Engineer: The target is a transcriptional regulator of the PadR-like family from Actinomycetota.

Target sequence: MNFTENPQEPSYFVLAALLGGPLHGYAVIKRVTELSDERVTLAAGSLYSVIDRLLGEGLITADGEEIVNGRARRYYRLTDEGHRVLAEEADRLARAARVVMDRLPHRSFPQGSTHQPSIARIRPA

Starting binder sequence: SHEEKVEKLKEFIAEIMGQAQRSLDDKREENKKLGTKETKKAYKSAKKMFNRLRKLLGKALEELKAQ

Folding the sequences together gives this model.
Amino acid sequence: MNFTENPQEPSYFVLAALLGGPLHGYAVIKRVTELSDERVTLAAGSLYSVIDRLLGEGLITADGEEIVNGRARRYYRLTDEGHRVLAEEADRLARAARVVMDRLPHRSFPQGSTHQPSIARIRPA
Amino acid sequence: SHEEKVEKLKEFIAEIMGQAQRSLDDKREENKKLGTKETKKAYKSAKKMFNRLRKLLGKALEELKAQ
């Protein structure tokens, strides 16, 4: 998985969902929704494409299946490479966030900047 | 092939919807038995997720077939 070439937020959250152990597809959807504060609600078509790609890249693998009401329930787990890639991306995101957060005023601090002063406007040419 | 992709997506959809249906049925039965504020919320949440997935899966399948 190359997180720098495409928006990878769904792939990131699918990998993160599997940190706790194997999950079947619906459980992955639920966990991704939880982890992303409902920002990433994978359409199952999108989830299929993400899972298919992650399988092909060797970042996740099948971890067995069971038959429930005559229908397969396939489980997925992270591979060692999946763990490594996820950890690298998480570290990259943390460093990127630090670049911004170190330069922001503290969010709970700047209470006096809730509106713009209306005095002394710069005159445009 | 395109036909293989469509059939694999159909199989995946059936698997997901079966899992979602079981979750919804479990929450419905729990709420029917207990009727608490918490079980009502869990049932409504499961129902919302089920309906959302059905719509999104149907759209994804239609889009794939149109390719």

Analyst: All structures and outcomes here are model predictions, not experimental measurements.

Engineer: Would Q19S be a step backward for this binder?

Analyst: Yes, predicted binding worsens sharply. Gln19, on the binder's first helix, hydrogen-bonds to target His24 and the Tyr26 backbone while resting against Arg73. Serine is probably too short to reach these partners, and the variant has no reliable bound arrangement.

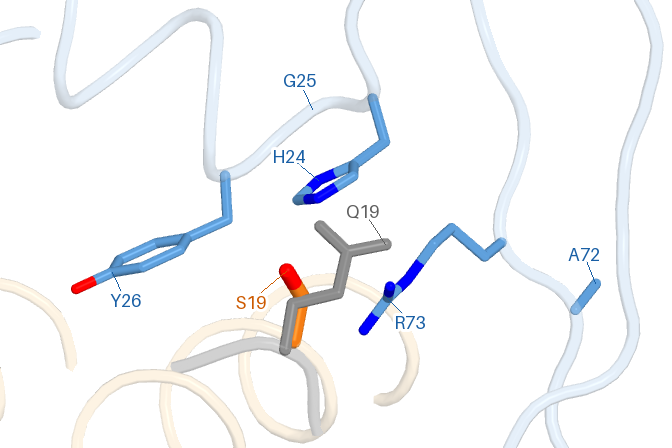
Q19S near target His24, Tyr26 and Arg73, with the old side chain gray, the new one orange and target residues blue. Dashes in these pictures mark polar contacts in a single prediction; the text follows the consensus of the predictions, so the two can differ.

Engineer: Can you tell me whether K8W+A14Q+A20M improves or worsens binding?

Analyst: It worsens predicted binding greatly. On the first helix, binder Lys8 grazes target Tyr48, Ala14 makes a backbone hydrogen bond to target Arg71, and Ala20 sits against target Tyr26. Larger residues may crowd these spots, but without a dependable complex I can't single out one mutation.

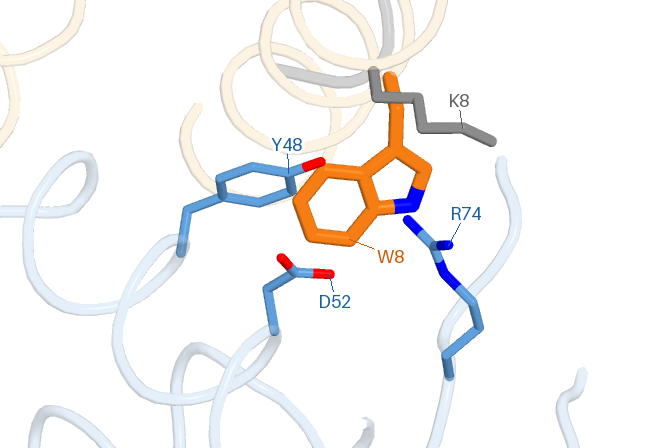
K8W beside target Tyr48, Asp52 and Arg74.

Engineer: Would you keep the L9Y+F12V+R52A variant or drop it?

Analyst: Drop it; modelled binding suffers badly, with no clear placement on the target. Binder Leu9 and Phe12 both cover target Tyr48, and Phe12 also meets target Leu47 and Ile51. Valine may leave that hydrophobic patch underfilled, though the other mutations could contribute. Binder Arg52 only brushes target Thr41.

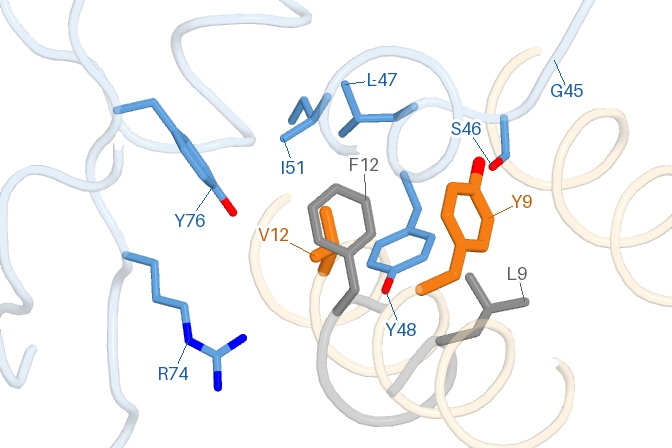
F12V and L9Y by target Leu47, Tyr48 and Ile51.

Engineer: Would L9N+F12M+R22D set the binder back?

Analyst: No, the prediction is more like standing still, so the parent sequence stays. Binder Asn9 still touches target Tyr48, while Met12 retains only target Ile51. Binder Asp22 replaces a positive charge near target Arg73 with salt bridges to target Arg71 and Arg73 and a hydrogen bond to Asn69. Better charge pairing may offset the lost packing.

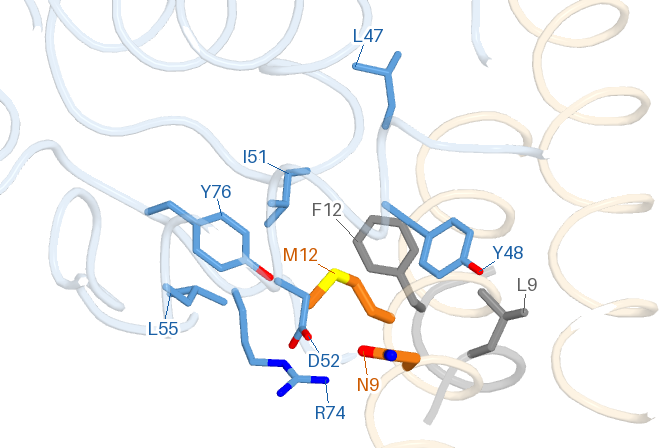
F12M and L9N with target Leu47, Tyr48 and Ile51.

Engineer: Does M49G improve or worsen binding?

Analyst: It worsens it, by prediction. Met49, on the binder's second helix, leans on target Tyr26. Glycine removes that side chain and tends to loosen helices, either of which could explain why the variant finds no convincing fit.

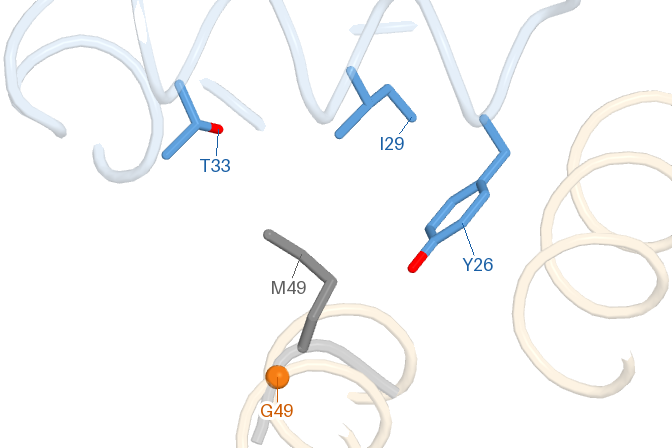
M49G near target Tyr26, Ile29 and Thr33.

Engineer: Would you keep or drop F12R+L56M+L57M?

Analyst: Drop it; expected binding falls steeply, and the placement is uncertain. Binder Leu56 and Leu57 normally touch target Ala43 and Ala44. Putting a charge where binder Phe12 meets target Leu47 and Ile51 is a plausible cause, although it isn't separated from the two methionines.

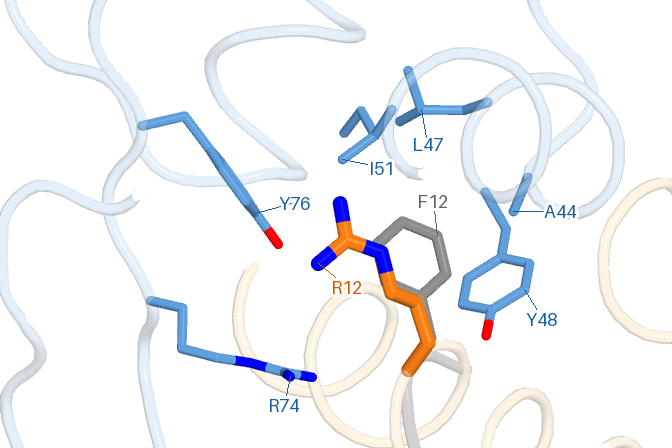
F12R facing target Leu47, Tyr48 and Ile51.

Engineer: Would A60E be a step backward?

Analyst: No, a step forward in predicted binding. Ala60, on the binder's second helix, hardly reaches target Gly45. Glutamate lies against target Gly45, Ser46 and Tyr48, and hydrogen-bonds to the backbone of Leu47, Tyr48 and Ser49, plus the Ser49 side chain. Backbone NH groups near the start of a helix often lack partners, so the carboxylate probably caps this target helix. A60E joins the parent sequence.

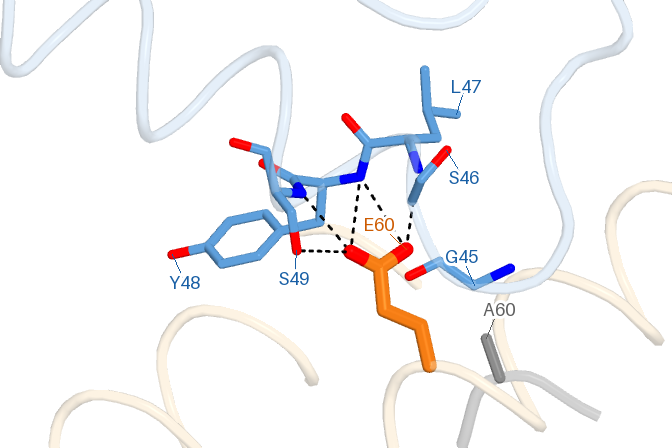
A60E alongside target Gly45 through Ser49.

Engineer: Can you tell me whether S23W helps or hurts?

Analyst: It hurts computed binding severely. Binder Ser23 sits against target Tyr26, where there may be no room for tryptophan's double ring. No trustworthy complex emerges to confirm that crowding.

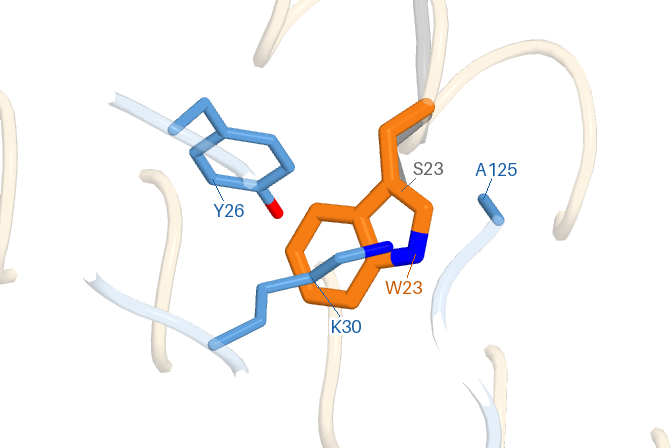
S23W next to target Tyr26 and Lys30.

Engineer: Is E15L one to keep or drop?

Analyst: Drop it; binding is predicted to suffer heavily, with no settled fit. Binder Glu15 lies along Arg73 and Arg74 on a target strand and hydrogen-bonds to the Arg74 backbone. Leucine's side chain cannot make that bond and probably suits the positive surroundings poorly.

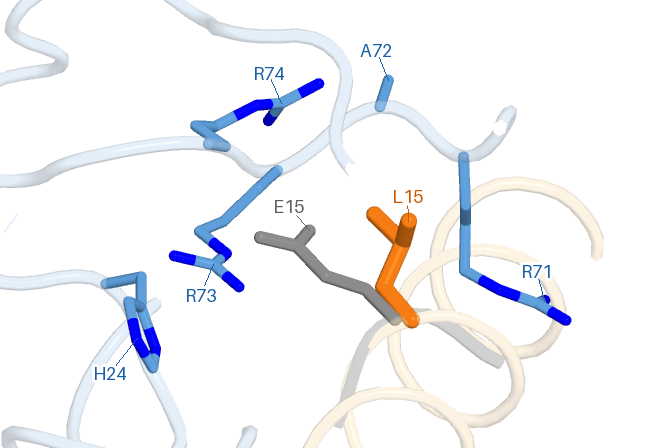
E15L beside target Arg71, Arg73 and Arg74.

Engineer: Would Q19T+L56I+E60G cost the binder ground?

Analyst: Yes, a great deal in the prediction, and no reliable arrangement remains. Binder Gln19 hydrogen-bonds to target Arg73 in the parent sequence, Leu56 touches target Leu42 and Ala44, and Glu60 supplies the apparent helix cap. Shortening both polar residues likely weakens two anchors together, though each mutation's share is unknown.

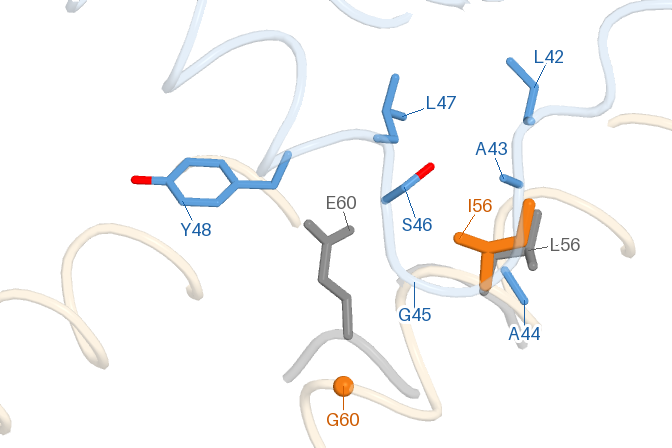
E60G and L56I along target Leu42 through Tyr48.

Engineer: Does L53Y improve or worsen binding to the target?

Analyst: Neither; it looks neutral in the model. Like leucine, binder Tyr53 contacts target Tyr26 and Ile29, and it adds hydrogen bonds to the backbone of target Leu42 and Ala44. Losses elsewhere may cancel the gain: binder Phe12 leaves target Ile51, and binder Ile16 leaves target Ile29. The parent sequence keeps Leu53.

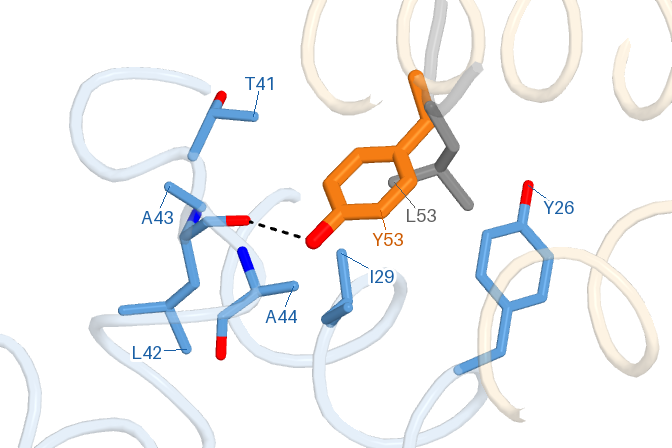
L53Y among target Tyr26, Ile29, Leu42 and Ala44.

Engineer: Would you keep the K8F+A14E+E60I variant or drop it?

Analyst: Drop it; predicted binding is far poorer, without a credible bound structure. Binder Lys8 and Ala14 only skim target Tyr48 and Arg71. Isoleucine cannot reproduce binder Glu60's hydrogen bonds, making that mutation the likeliest culprit, though it isn't isolated here.

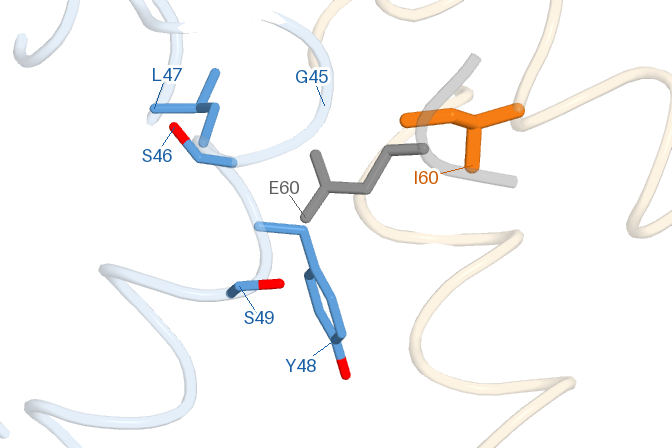
E60I by target Gly45 through Ser49.

Engineer: Would K8W+G18E+Q19E be a step backward?

Analyst: Yes, modelled binding worsens. Binder Trp8 rests on target Tyr48, while Glu18 and Glu19 form salt bridges with target Arg71 and Arg73, respectively. However, binder Ile16 loses target Gly25, and binder Leu56 and Lys59 lose target Ala44. The contacts don't clearly explain the net loss; extra salt bridges are no guarantee of improvement.

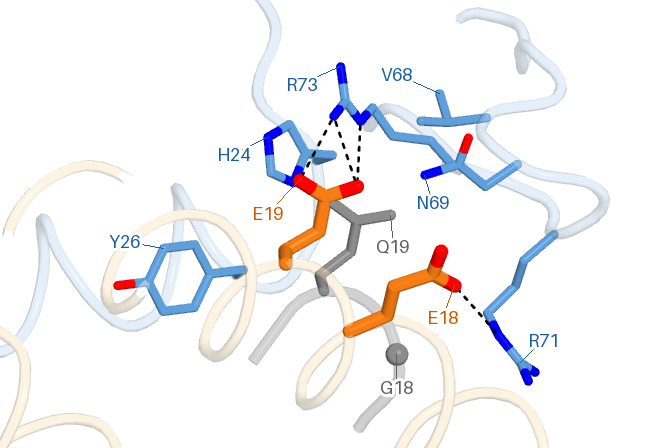
Q19E and G18E near target His24, Tyr26, Arg71 and Arg73.

Engineer: Can you tell me whether E15D improves or worsens binding?

Analyst: It worsens expected binding. Binder Asp15 preserves the charge and the hydrogen bond to the target Arg74 backbone, but no longer lies against Arg73 and Arg74. Binder Glu60 also loses its bond to the target Ser49 side chain. Glutamate's extra carbon seems to let position 15 pack and bond at once.

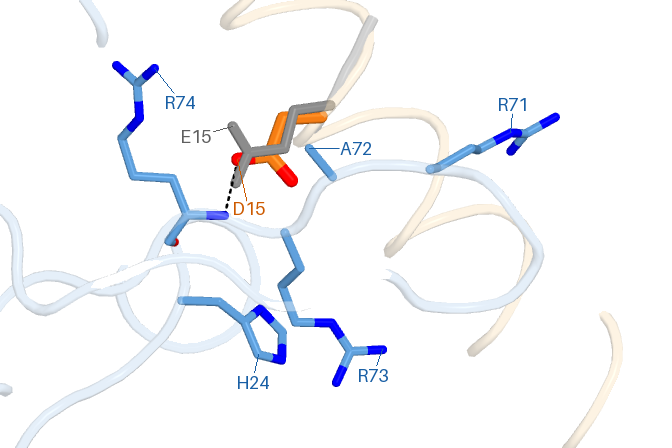
E15D with target Ala72, Arg73 and Arg74.

Engineer: Should L9V+F12V+I16T be kept or dropped?

Analyst: Dropped; computed binding deteriorates greatly, leaving no well-defined complex. Binder Leu9 and Phe12 cover the patch around target Tyr48, and binder Ile16 meets target Gly25, Tyr26 and Ile29. All three replacements offer less hydrophobic surface and are modest helix formers, so the damage may be shared.

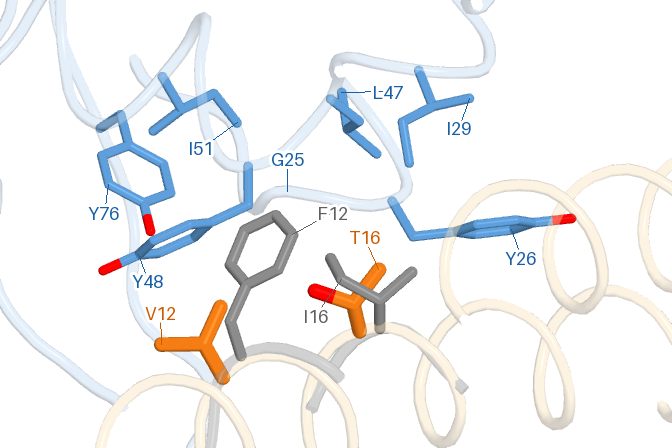
F12V and I16T facing target Tyr26, Ile29, Leu47 and Tyr48.

Engineer: Would A20V+K27L+E60T set this binder back?

Analyst: Yes, a long way in predicted binding, with the docking left uncertain. Threonine is probably too short to replace binder Glu60's cap, and binder Val20 may crowd target Tyr26. Binder Lys27 has no consistent target contact to lose. The three effects can't be separated.

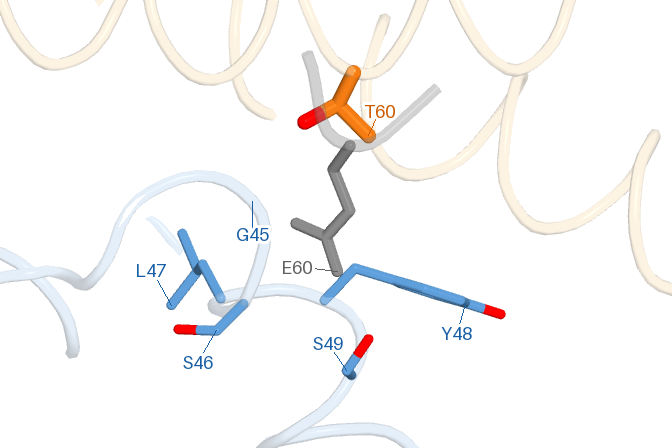
E60T near target Gly45 through Ser49.

Engineer: Does E15V strengthen or weaken binding?

Analyst: It weakens predicted binding drastically, and no dependable fit appears. Like leucine, valine lacks binder Glu15's charge and its means of bonding to the target Arg74 backbone. Aspartate keeps both and costs less, which suggests the carboxylate matters most and length comes second.

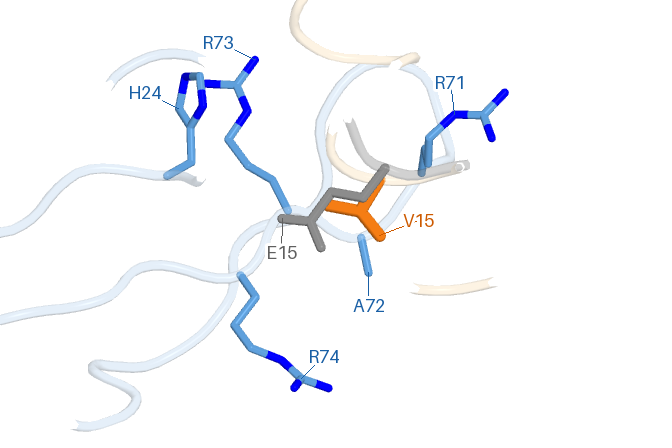
E15V alongside target Arg71, Arg73 and Arg74.

Engineer: Would you keep I16L or drop it?

Analyst: Drop it; binding suffers in the model. Binder Leu16 still meets target Gly25, Tyr26 and Ile29, and adds Ala44. Yet binder Phe12, Leu53 and Leu56 lose target Ile51, Ile29 and Ala44, respectively. Moving the side chain's branch point seems to disturb the surrounding packing.

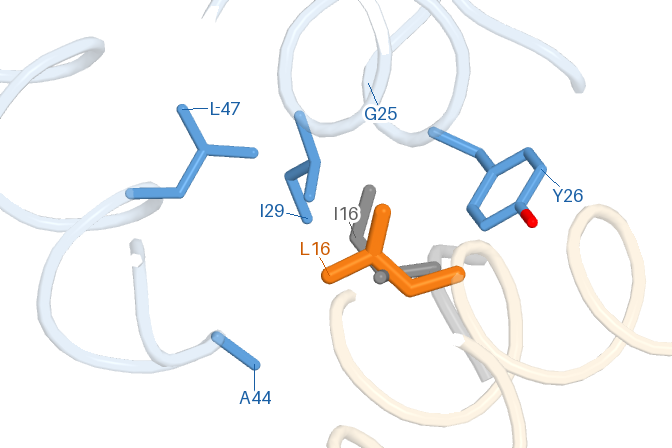
I16L among target Gly25, Tyr26, Ile29 and Ala44.

Engineer: Would A46E+R52K+L57F be a step backward?

Analyst: No, a large step forward in predicted binding, and all three second-helix mutations enter the parent sequence. Binder Ala46 has no lasting contact, whereas Glu46 hydrogen-bonds to target Tyr26 and forms a salt bridge with Lys30. Binder Lys52 hydrogen-bonds to target Thr41, which arginine only grazes. Binder Phe57 covers target Ala43 and Ala44 in place of leucine's contact with Leu47; those small alanines may leave room for a broad ring.

The binder also shifts, bringing its Leu9, Phe12 and Ile13 onto target Ala44, while Leu9 leaves target Tyr48 and Phe12 leaves target Ile51. The credit belongs to the combination.

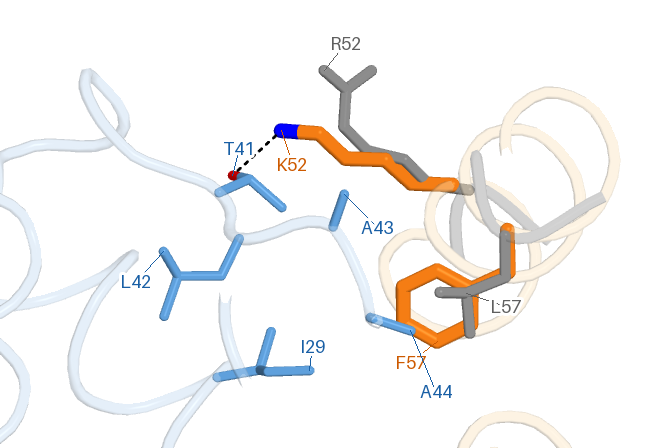
L57F and R52K beside target Thr41, Leu42, Ala43 and Ala44.

Engineer: Which design ranks best overall?

Analyst: The one carrying A46E+R52K+L57F+A60E, which is predicted to bind far better than the start, with a confidently modelled interface.

Its sequence: SHEEKVEKLKEFIAEIMGQAQRSLDDKREENKKLGTKETKKAYKSEKKMFNKLRKLFGKELEELKAQ

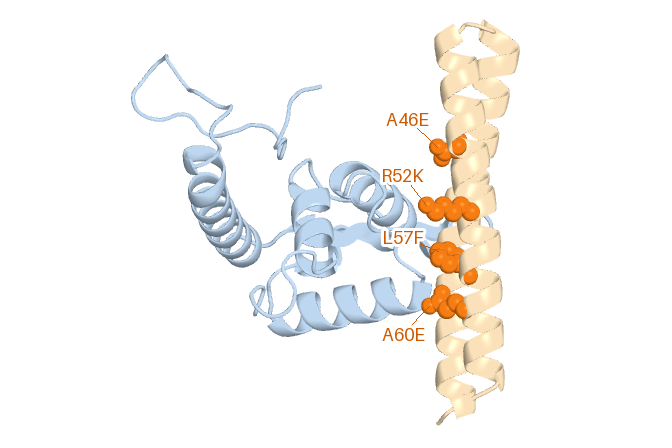
The whole final complex, with the target pale blue, the binder pale orange and the side chains that differ from the start as orange spheres.

Engineer: What does this target want from a binder?

Analyst: The predictions favor a hydrophobic center spread across both binder helices. Binder Phe12 covers target Ala44, Leu47 and Tyr48, while binder Ile16 and Leu53 meet target Tyr26 and Ile29. Binder Met49 and the small Ala20 and Ser23 surround that same tyrosine, and binder Leu56 and Phe57 cover the target's Ala43 and Ala44 stretch.

Around that center, they favor polar side chains long enough to reach the target backbone. Binder Glu15 bonds to target Arg74, and binder Gln19 to target Gly25 and Tyr26. Binder Glu60 bonds to the start of a target helix, at Ala44 and Gly45 in the shifted arrangement. Binder Glu46 and Lys52, favored together with Phe57, add polar links to target Tyr26, Lys30 and Thr41.

On the binder, they argue against shortening Glu15 or Gln19, and against a hydrophobic residue at 15, leucine at 16, tryptophan at 23 or glycine at 49. Variants that remove Glu60, or put valine or arginine at 12, also fare badly, though always alongside other mutations. New contacts appear to count for little when they come at the expense of existing packing.